# Side-chain chemistry in a minibinder for a DUF600 family protein

The target was a DUF600 family protein with this sequence: MHEKQEINFCLEQIFRITKALAPENNWSSIYIEGYIVGSITEVKSWYVLQNTETRIEFETFDLDYINEDTKNNNIGNFIEKLRELTYHPNKGAWYTISIEYTQNNKPLTAYNYSDIPAFEEPLPLAIYKKDLKLFPRPTEAIPSWLV

The starting minibinder had this sequence: MERISLKLERPPERGLKIVKILSSEGKVLTLEFPEDVENIYDAIEEKLLASPDPLAKVIYENIFLD

Here is the predicted structure of the unmutated complex.
């Protein structure tokens, strides 16, 4: 299977999960931010109702839904796979993925390799250093805040 | 290596920070802290090392050990 097809599959599964958990059906957009360093993943998600511009945060960490299919109903598993598929030896692995979904099913993705990921609580430096052992990058690609 | 998903919750009016830790296999460990806890990851490490729960050891190894 080609990597592009695997990337699209992961994006589709994240969309399936967020659609299932969104509290309203009349949304125009769903936004995801995934943060991942080492073994740790956090996900934030929002929807925008039709005819509004306000993002409304909703929860996708739903244990009942996840327990129905533990491999396929956890967004974090697909974020990890996306990170592995998009790793570049010259850039490393990104810390943040941003995804915008619309009803047209053509998601827009952006990767952030260098900014501090917006985890709810700051991660210890040691976890970032562990991550650099797992996903090496050249010294010039290491963000200055990691030294 | 076990993929670990974390969710930090701050329930209103309870004075707590709650950390829910989900393994890729669907197992859940929940830790509670006072809302004013400093260095949440140091506190998580301390609780995991003190816990008799076998899941806590797996989570500790996946987060903090190389």
């Amino acid at each position: 299977m080609h990597e592009k097809q695997e990337i699209n599959f992961c994006l589709e599964q994240i969309f399936r999960i967020t659609k299932a958990l969104a509290p309203e059906n009349n949304w125009s957009s769903i936004y995801i931010e995934g943060y991942i360093v080492g073994s740790i993943t956090e996900v934030k998600s929002w929807y925008v109702l039709q005819n509004t511009e306000t993002r409304i945060e909703f929860e996708t960490f739903d244990l009942d839904y996840i327990n129905e299919d533990t491999k396929n109903n956890n967004i974090g598993n697909f974020i990890e796979k996306l990170r592995e598929l998009t790793y570049h030896p010259n850039k490393g692995a990104w810390y943040t993925i941003s995804i915008e979904y619309t009803q047209n099913n053509k998601p827009l993705t952006a990767y952030n390799y260098s900014d501090i990921p917006a985890f709810e609580e700051p991660l210890p430096l040691a976890i970032y250093k562990k991550d650099l052992k797992l996903f090496p990058r050249p010294t010039e690609a290491i963000p200055s805040w990691l030294v | 290596m076990e993929r670990i998903s974390l969710k930090l919750e701050r329930p209103p009016e309870r004075g707590l920070k709650i950390v829910k830790i989900l393994s890729s296999e669907g197992k859940v460990l929940t830790l509670e802290f006072p809302e004013d806890v400093e260095n949440i990851y140091d506190a998580i490490e301390e609780k995991l090392l003190a816990s008799p729960d076998p899941l806590a050891k797996v989570i500790y190894e996946n987060i903090f050990l190389d």

All structures and binding effects described here were computed, and none was measured.

## The first helix and the N-terminal loop

In the model, K20Y+Y41M appeared to leave the binder far worse at binding the target. The ring of binder Y41 had rested against target I40 and the loop from E121 to P124, whereas methionine reached only L123 and P124. Binder Y20 kept the lysine's contact with target F61 and added L63. A thin, flexible side chain may have covered the loop less well than a broad ring, but this mutant could not separate the two mutations. The starting design remained the baseline.

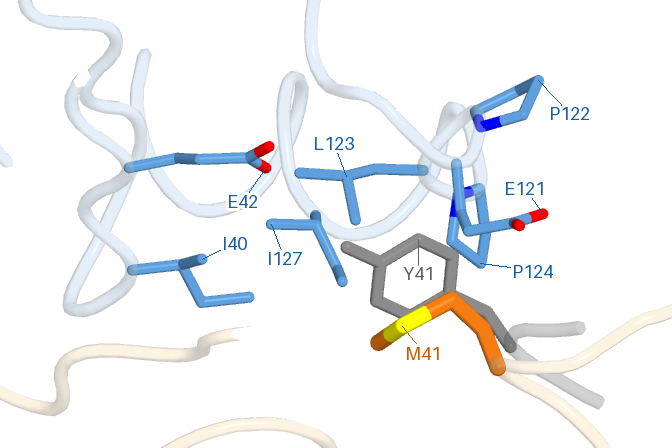
Y41M beside target I40 and E121 to P124, with the old side chain in gray, the new one in orange and target residues in blue. These views use one predicted model apiece and draw its polar contacts as dashes; the text counts only contacts that most of the models share.

The binder was next altered by R3T, and its predicted grip tightened. The arginine had stretched across target I36 and S39, hydrogen bonding to T41 and the backbone of G38 and S39 and forming a salt bridge with E80. Threonine instead sat against target T41 and E80, with a hydrogen bond to the latter. Nearby, the backbone of binder I4 gained a hydrogen bond to target T41, and binder M1 met target S39 and K130. The compact residue may have let the whole segment settle more closely. R3T was carried forward.

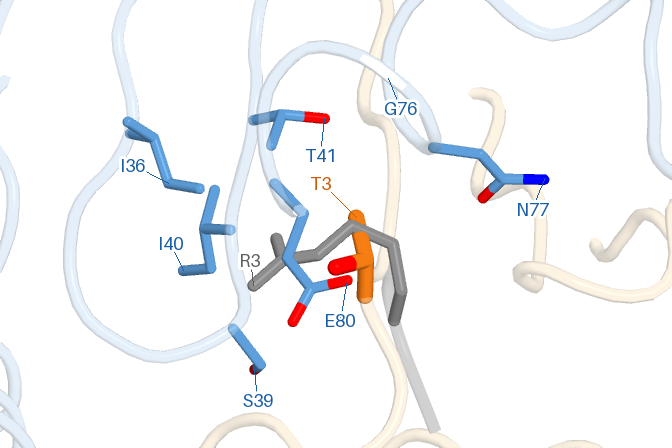
R3T among target I36, S39, T41 and E80.

## The strands facing target F61

Applied to this baseline, L22I was predicted to disfavor binding. In the binder's second strand, leucine had touched target F61, I66 and N74, and isoleucine lost N74. The two side chains are equal in size, but isoleucine branches nearer the backbone, so shape was the likely cause. Leucine was retained.

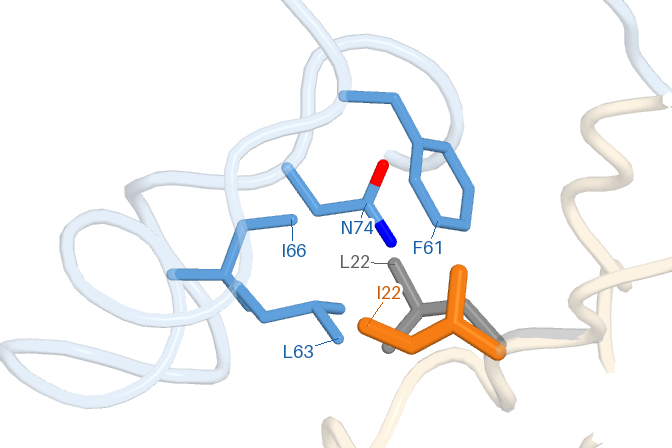
L22I with target F61, L63, I66 and N74.

K7G appeared to make the modelled binder worse at binding. From the first strand, lysine had lain along target E59 and F61 and formed a salt bridge with E59; glycine only grazed F61. Binder L6 also lost target I40, although binder Y41 picked it up. Both the missing charge pair and glycine's tendency to loosen a strand could have contributed, and the mutation was dropped.

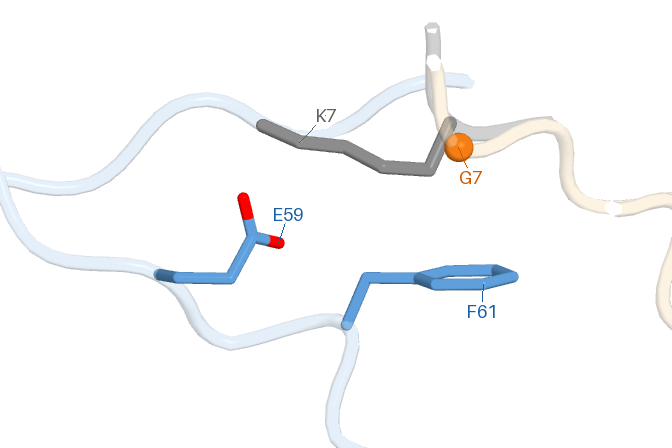
K7G opposite target E59 and F61.

## The chain ends and the first strand

When the binder was altered by M1H, its computed grip stayed about as it was. Methionine had contacted target S39, K130 and L134, while histidine merely brushed E80. The contacts of this terminal residue apparently counted for little, perhaps because chain ends tend to be mobile. The baseline kept M1.

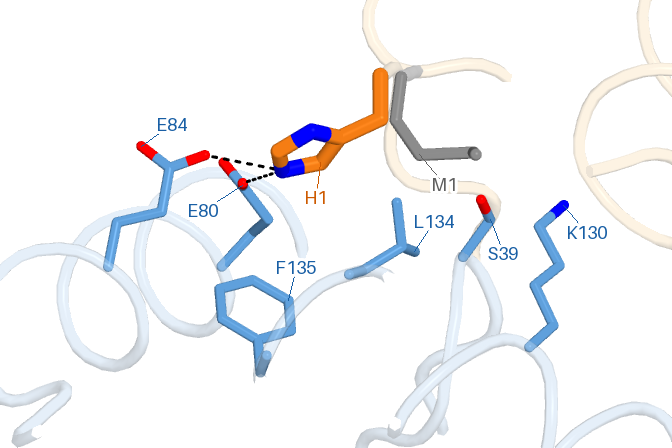
M1H near target S39, E80, K130 and L134.

Introduced together, T3N+L8K disfavored binding in the prediction. Binder N3 hydrogen bonded to target T41 but gave up threonine's hold on E80. Binder L8 had leaned on target E120 and E121, yet lysine found no lasting partner despite its complementary charge. Hydrogen bonds from binder I4 and S5 to target T41, and from S5 to target N74, were also lost. Either mutation could have been responsible, and neither was kept.

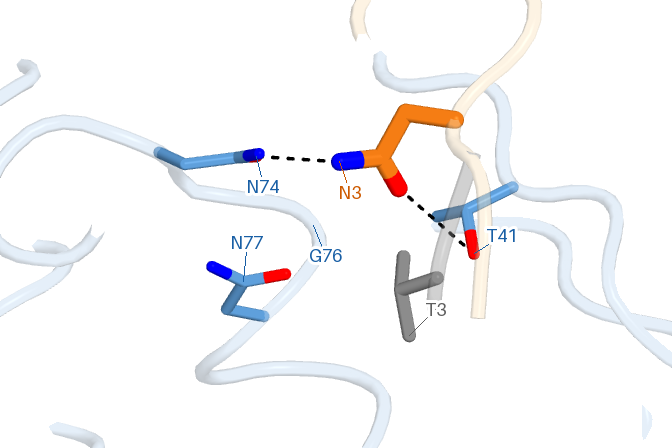
T3N near target T41, N74, G76 and N77, with the old binder laid onto the new pose.

## The helices and the third strand

In the model, I63T left the binder no better or worse at binding. Threonine, in the second helix, preserved isoleucine's contact with target I40 and added a hydrogen bond to target S39, while neighboring binder N62 lost its backbone hydrogen bond to that serine. Gains and losses may have roughly cancelled. The baseline was unchanged.

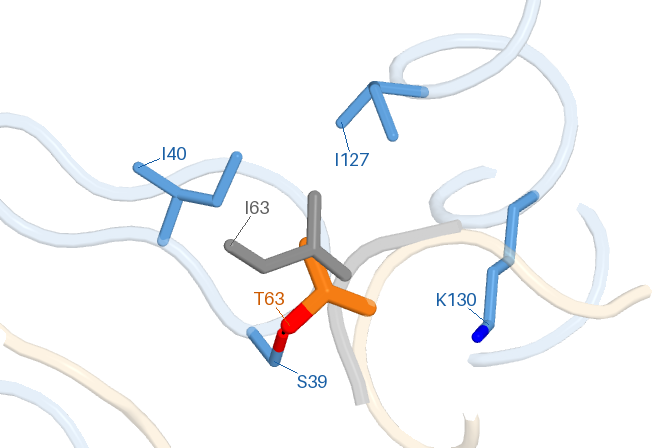
I63T with target S39, I40, I127 and K130.

The binder was then altered by I40V+E61Q, and its predicted hold was much the same. In the first helix, binder position 40 exchanged packing against target E121 for a backbone hydrogen bond to it. In the second, position 61 only skimmed target K130, whether charged or neutral. Neither original side chain seemed essential, and the pair was not adopted.

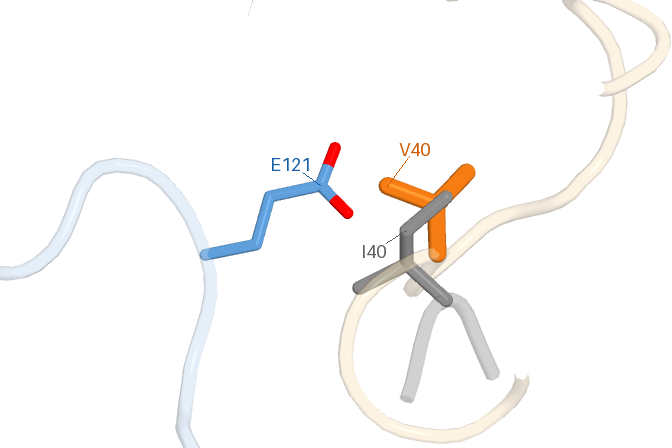
Binder mutation I40V beside target E121.

Applied to the baseline, T30E was computed to be neutral for binding. Neither threonine nor glutamate at this third-strand position made a persistent contact with the target, which probably explains why the added charge mattered so little. T30 stayed.

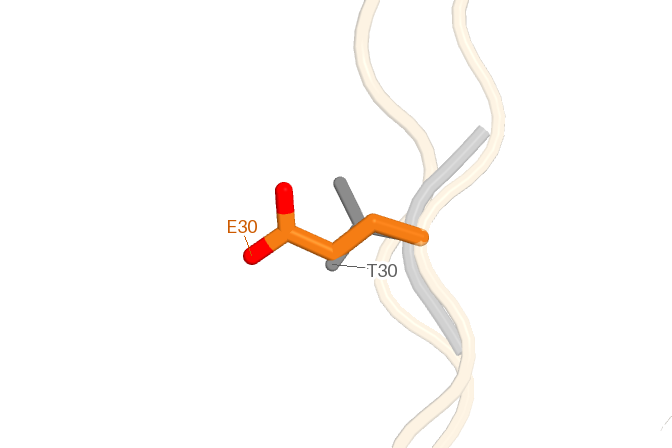
T30E, with no target residue near enough to be drawn.

## Around target E120 and E121

The binder mutation I40T appeared to leave modelled binding neither stronger nor weaker. Threonine lay against target E121, as isoleucine had, and also hydrogen bonded to it. Such a bond competes with water and may bring little net gain. Together with the valine mutant, this suggested that the position accepted any of the beta-branched side chains. The baseline kept isoleucine.

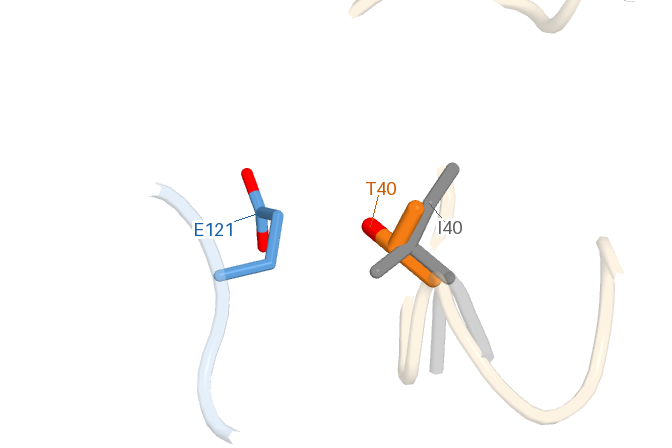
Binder mutation I40T beside target E121.

The first strand was altered by L8W, and the binder's predicted grip tightened. Tryptophan maintained leucine's contacts with target E120 and E121 and added a hydrogen bond to target E42. Among the surrounding changes, binder L6 came against target E42 and binder K17 against target E121. An indole ring offers a broad face for the methylene groups of glutamates and an NH for a carboxylate, a combination that plausibly suited this acidic patch. L8W joined R3T in the baseline.

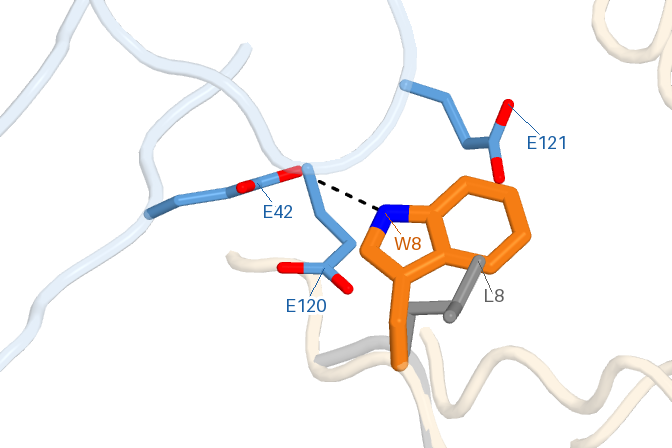
L8W with target E42, E120 and E121.

## The second strand and the outer loops

On the new baseline, K20Y+E25D was predicted to be binding-neutral. Binder Y20 touched target F61 as lysine had. The hydrogen bond from binder position 25 to target T70 came from the backbone and survived the shorter side chain. Tolerance of K20Y here pointed to Y41M as the likelier cause of the first mutant's large predicted loss, although Y41M was never tested alone. Neither K20Y nor E25D was carried forward.

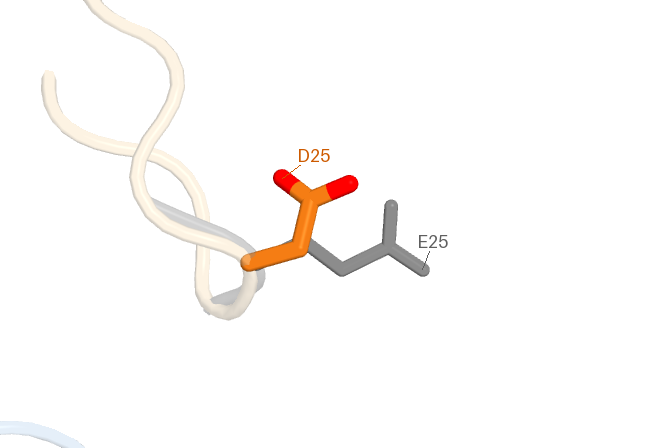
E25D, shown without target residues because none lay close enough.

In the model, E2F+E25D left the binder about equally able to bind. Glutamate and phenylalanine at binder position 2 both scarcely reached target S39, so the ring presumably had little surface to bury. This time binder D25 made only glancing contact with target T70, and binder M1 lost target S39 and L134, again suggesting that its contacts were dispensable. The baseline stood.

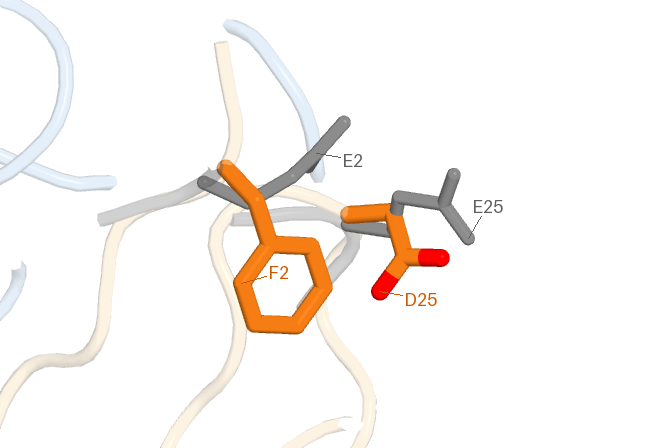
E25D and E2F, with no target residue close enough to appear.

## The pairing with the target strand

The binder was altered by L6F, and its expected grip stayed about the same. Like leucine, phenylalanine nestled against target I40 and E42 while its backbone hydrogen bonded to that of target T41. The site evidently had room for a larger hydrophobic group, but the ring found no new partner. L6 was retained.

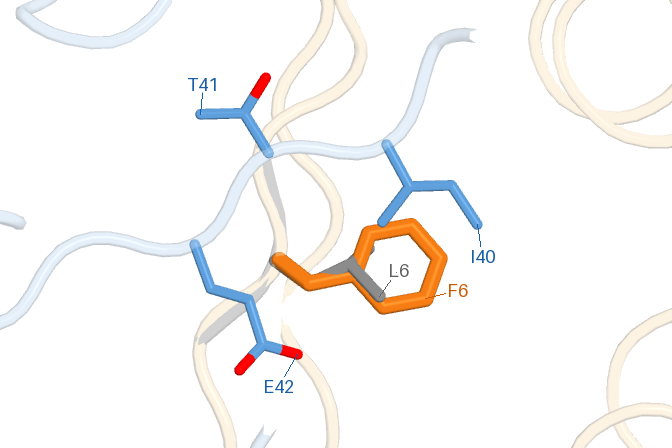
L6F against target I40, T41 and E42.

Applied to the baseline, T3S+L6N strongly disfavored predicted binding. Binder T3 had fitted against target T41, G76 and E80, whereas serine made only faint contact with T41 and G76. Binder N6 lost both the packing against target I40 and the backbone pairing with T41, and hardly reached E42. Farther along, binder R10 lost its salt bridge to target E121. Asparagine is polar and a poor strand former, so it may have loosened the pairing, but the loss of threonine's methyl group could also have mattered. Both mutations were discarded.

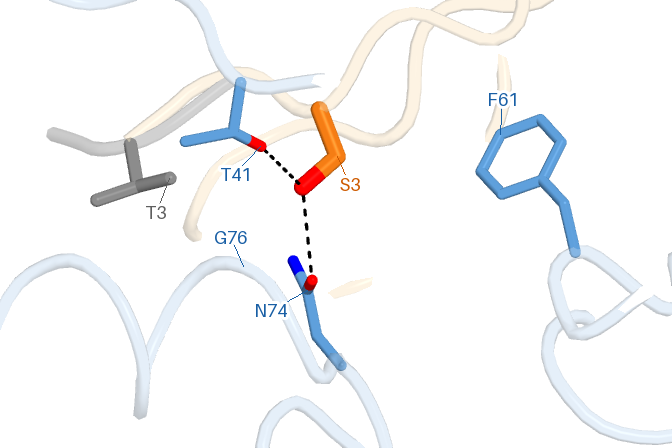
T3S near target T41, F61, N74 and G76, with the old binder superimposed on the new pose.

I4F+S5L appeared to leave the modelled binder better at binding. Binder F4 preserved the backbone pairing with target S39 and T41. At binder position 5, serine had offered a hydrogen bond to target T41, while leucine spread across T41, E42, V43 and F61. Binder T3 meanwhile shifted from target T41 and G76 toward S39. Covering the nonpolar V43 and F61 was a plausible source of the gain, though neither mutation was tested alone. Both entered the baseline.

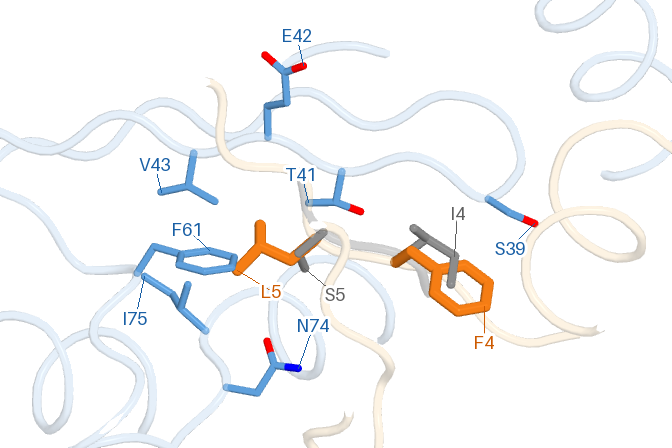
S5L and I4F alongside target S39, T41, E42, V43 and F61.

## The second strand and the C-terminal loop

With K20V+D66E, the binder's computed hold remained much as before. Binder V20 still touched target F61, as lysine and tyrosine had, and binder E66 reproduced aspartate's salt bridge with target K133. Each replacement seemed to do the job of the residue it displaced, and the baseline was left as it was.

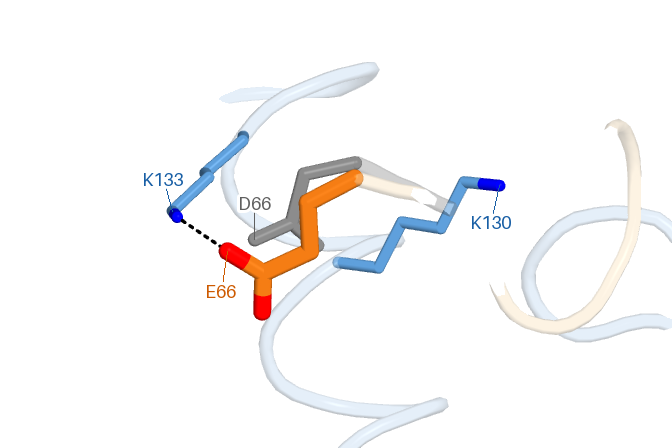
D66E near target K130 and K133.

## What the target wants from a binder

The best design carried R3T+I4F+S5L+L8W. It was predicted to bind far better than the starting design, and its interface was modelled with confidence.

Its sequence was: METFLLKWERPPERGLKIVKILSSEGKVLTLEFPEDVENIYDAIEEKLLASPDPLAKVIYENIFLD

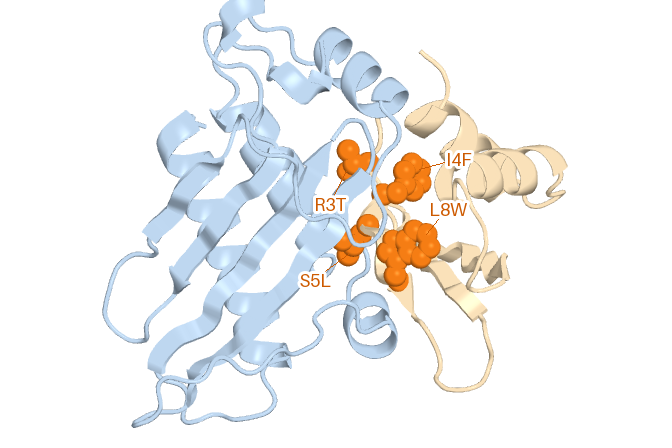
The whole final complex, with the target in pale blue, the binder in pale orange and the side chains that differ from the start as orange spheres.

The predictions favored an interface built on the binder's first strand, with the backbone at positions 4 and 6 paired to target S39 and T41. Compact threonine suited position 3 better than arginine. Phenylalanine at 4 and leucine at 5 were favored as a pair, with the leucine covering target V43 and F61. Binder position 6 accepted hydrophobic leucine or phenylalanine against target I40, lysine at 7 complemented target E59, and tryptophan at 8 combined packing and hydrogen bonding among target E42, E120 and E121.

Around that strand, the favored design kept binder L22 against target F61, I66 and N74, and the ring of binder Y41 over the target loop from E121 to P124. Binder R10 and K17 supplied salt bridges to the acidic patch, though neither was varied. Binder positions 1, 2, 20, 25, 30, 40, 61, 63 and 66 tolerated substitution without predicted benefit.

The predictions argued against glycine at binder position 7 and isoleucine at 22. Less directly, since they appeared only in double mutants, they also cautioned against serine or asparagine at 3, asparagine at 6, lysine at 8 and methionine at 41. Overall, they favored an intact strand pairing flanked by closely fitting side chains, and an extra hydrogen bond or an opposite charge did not by itself assure a gain.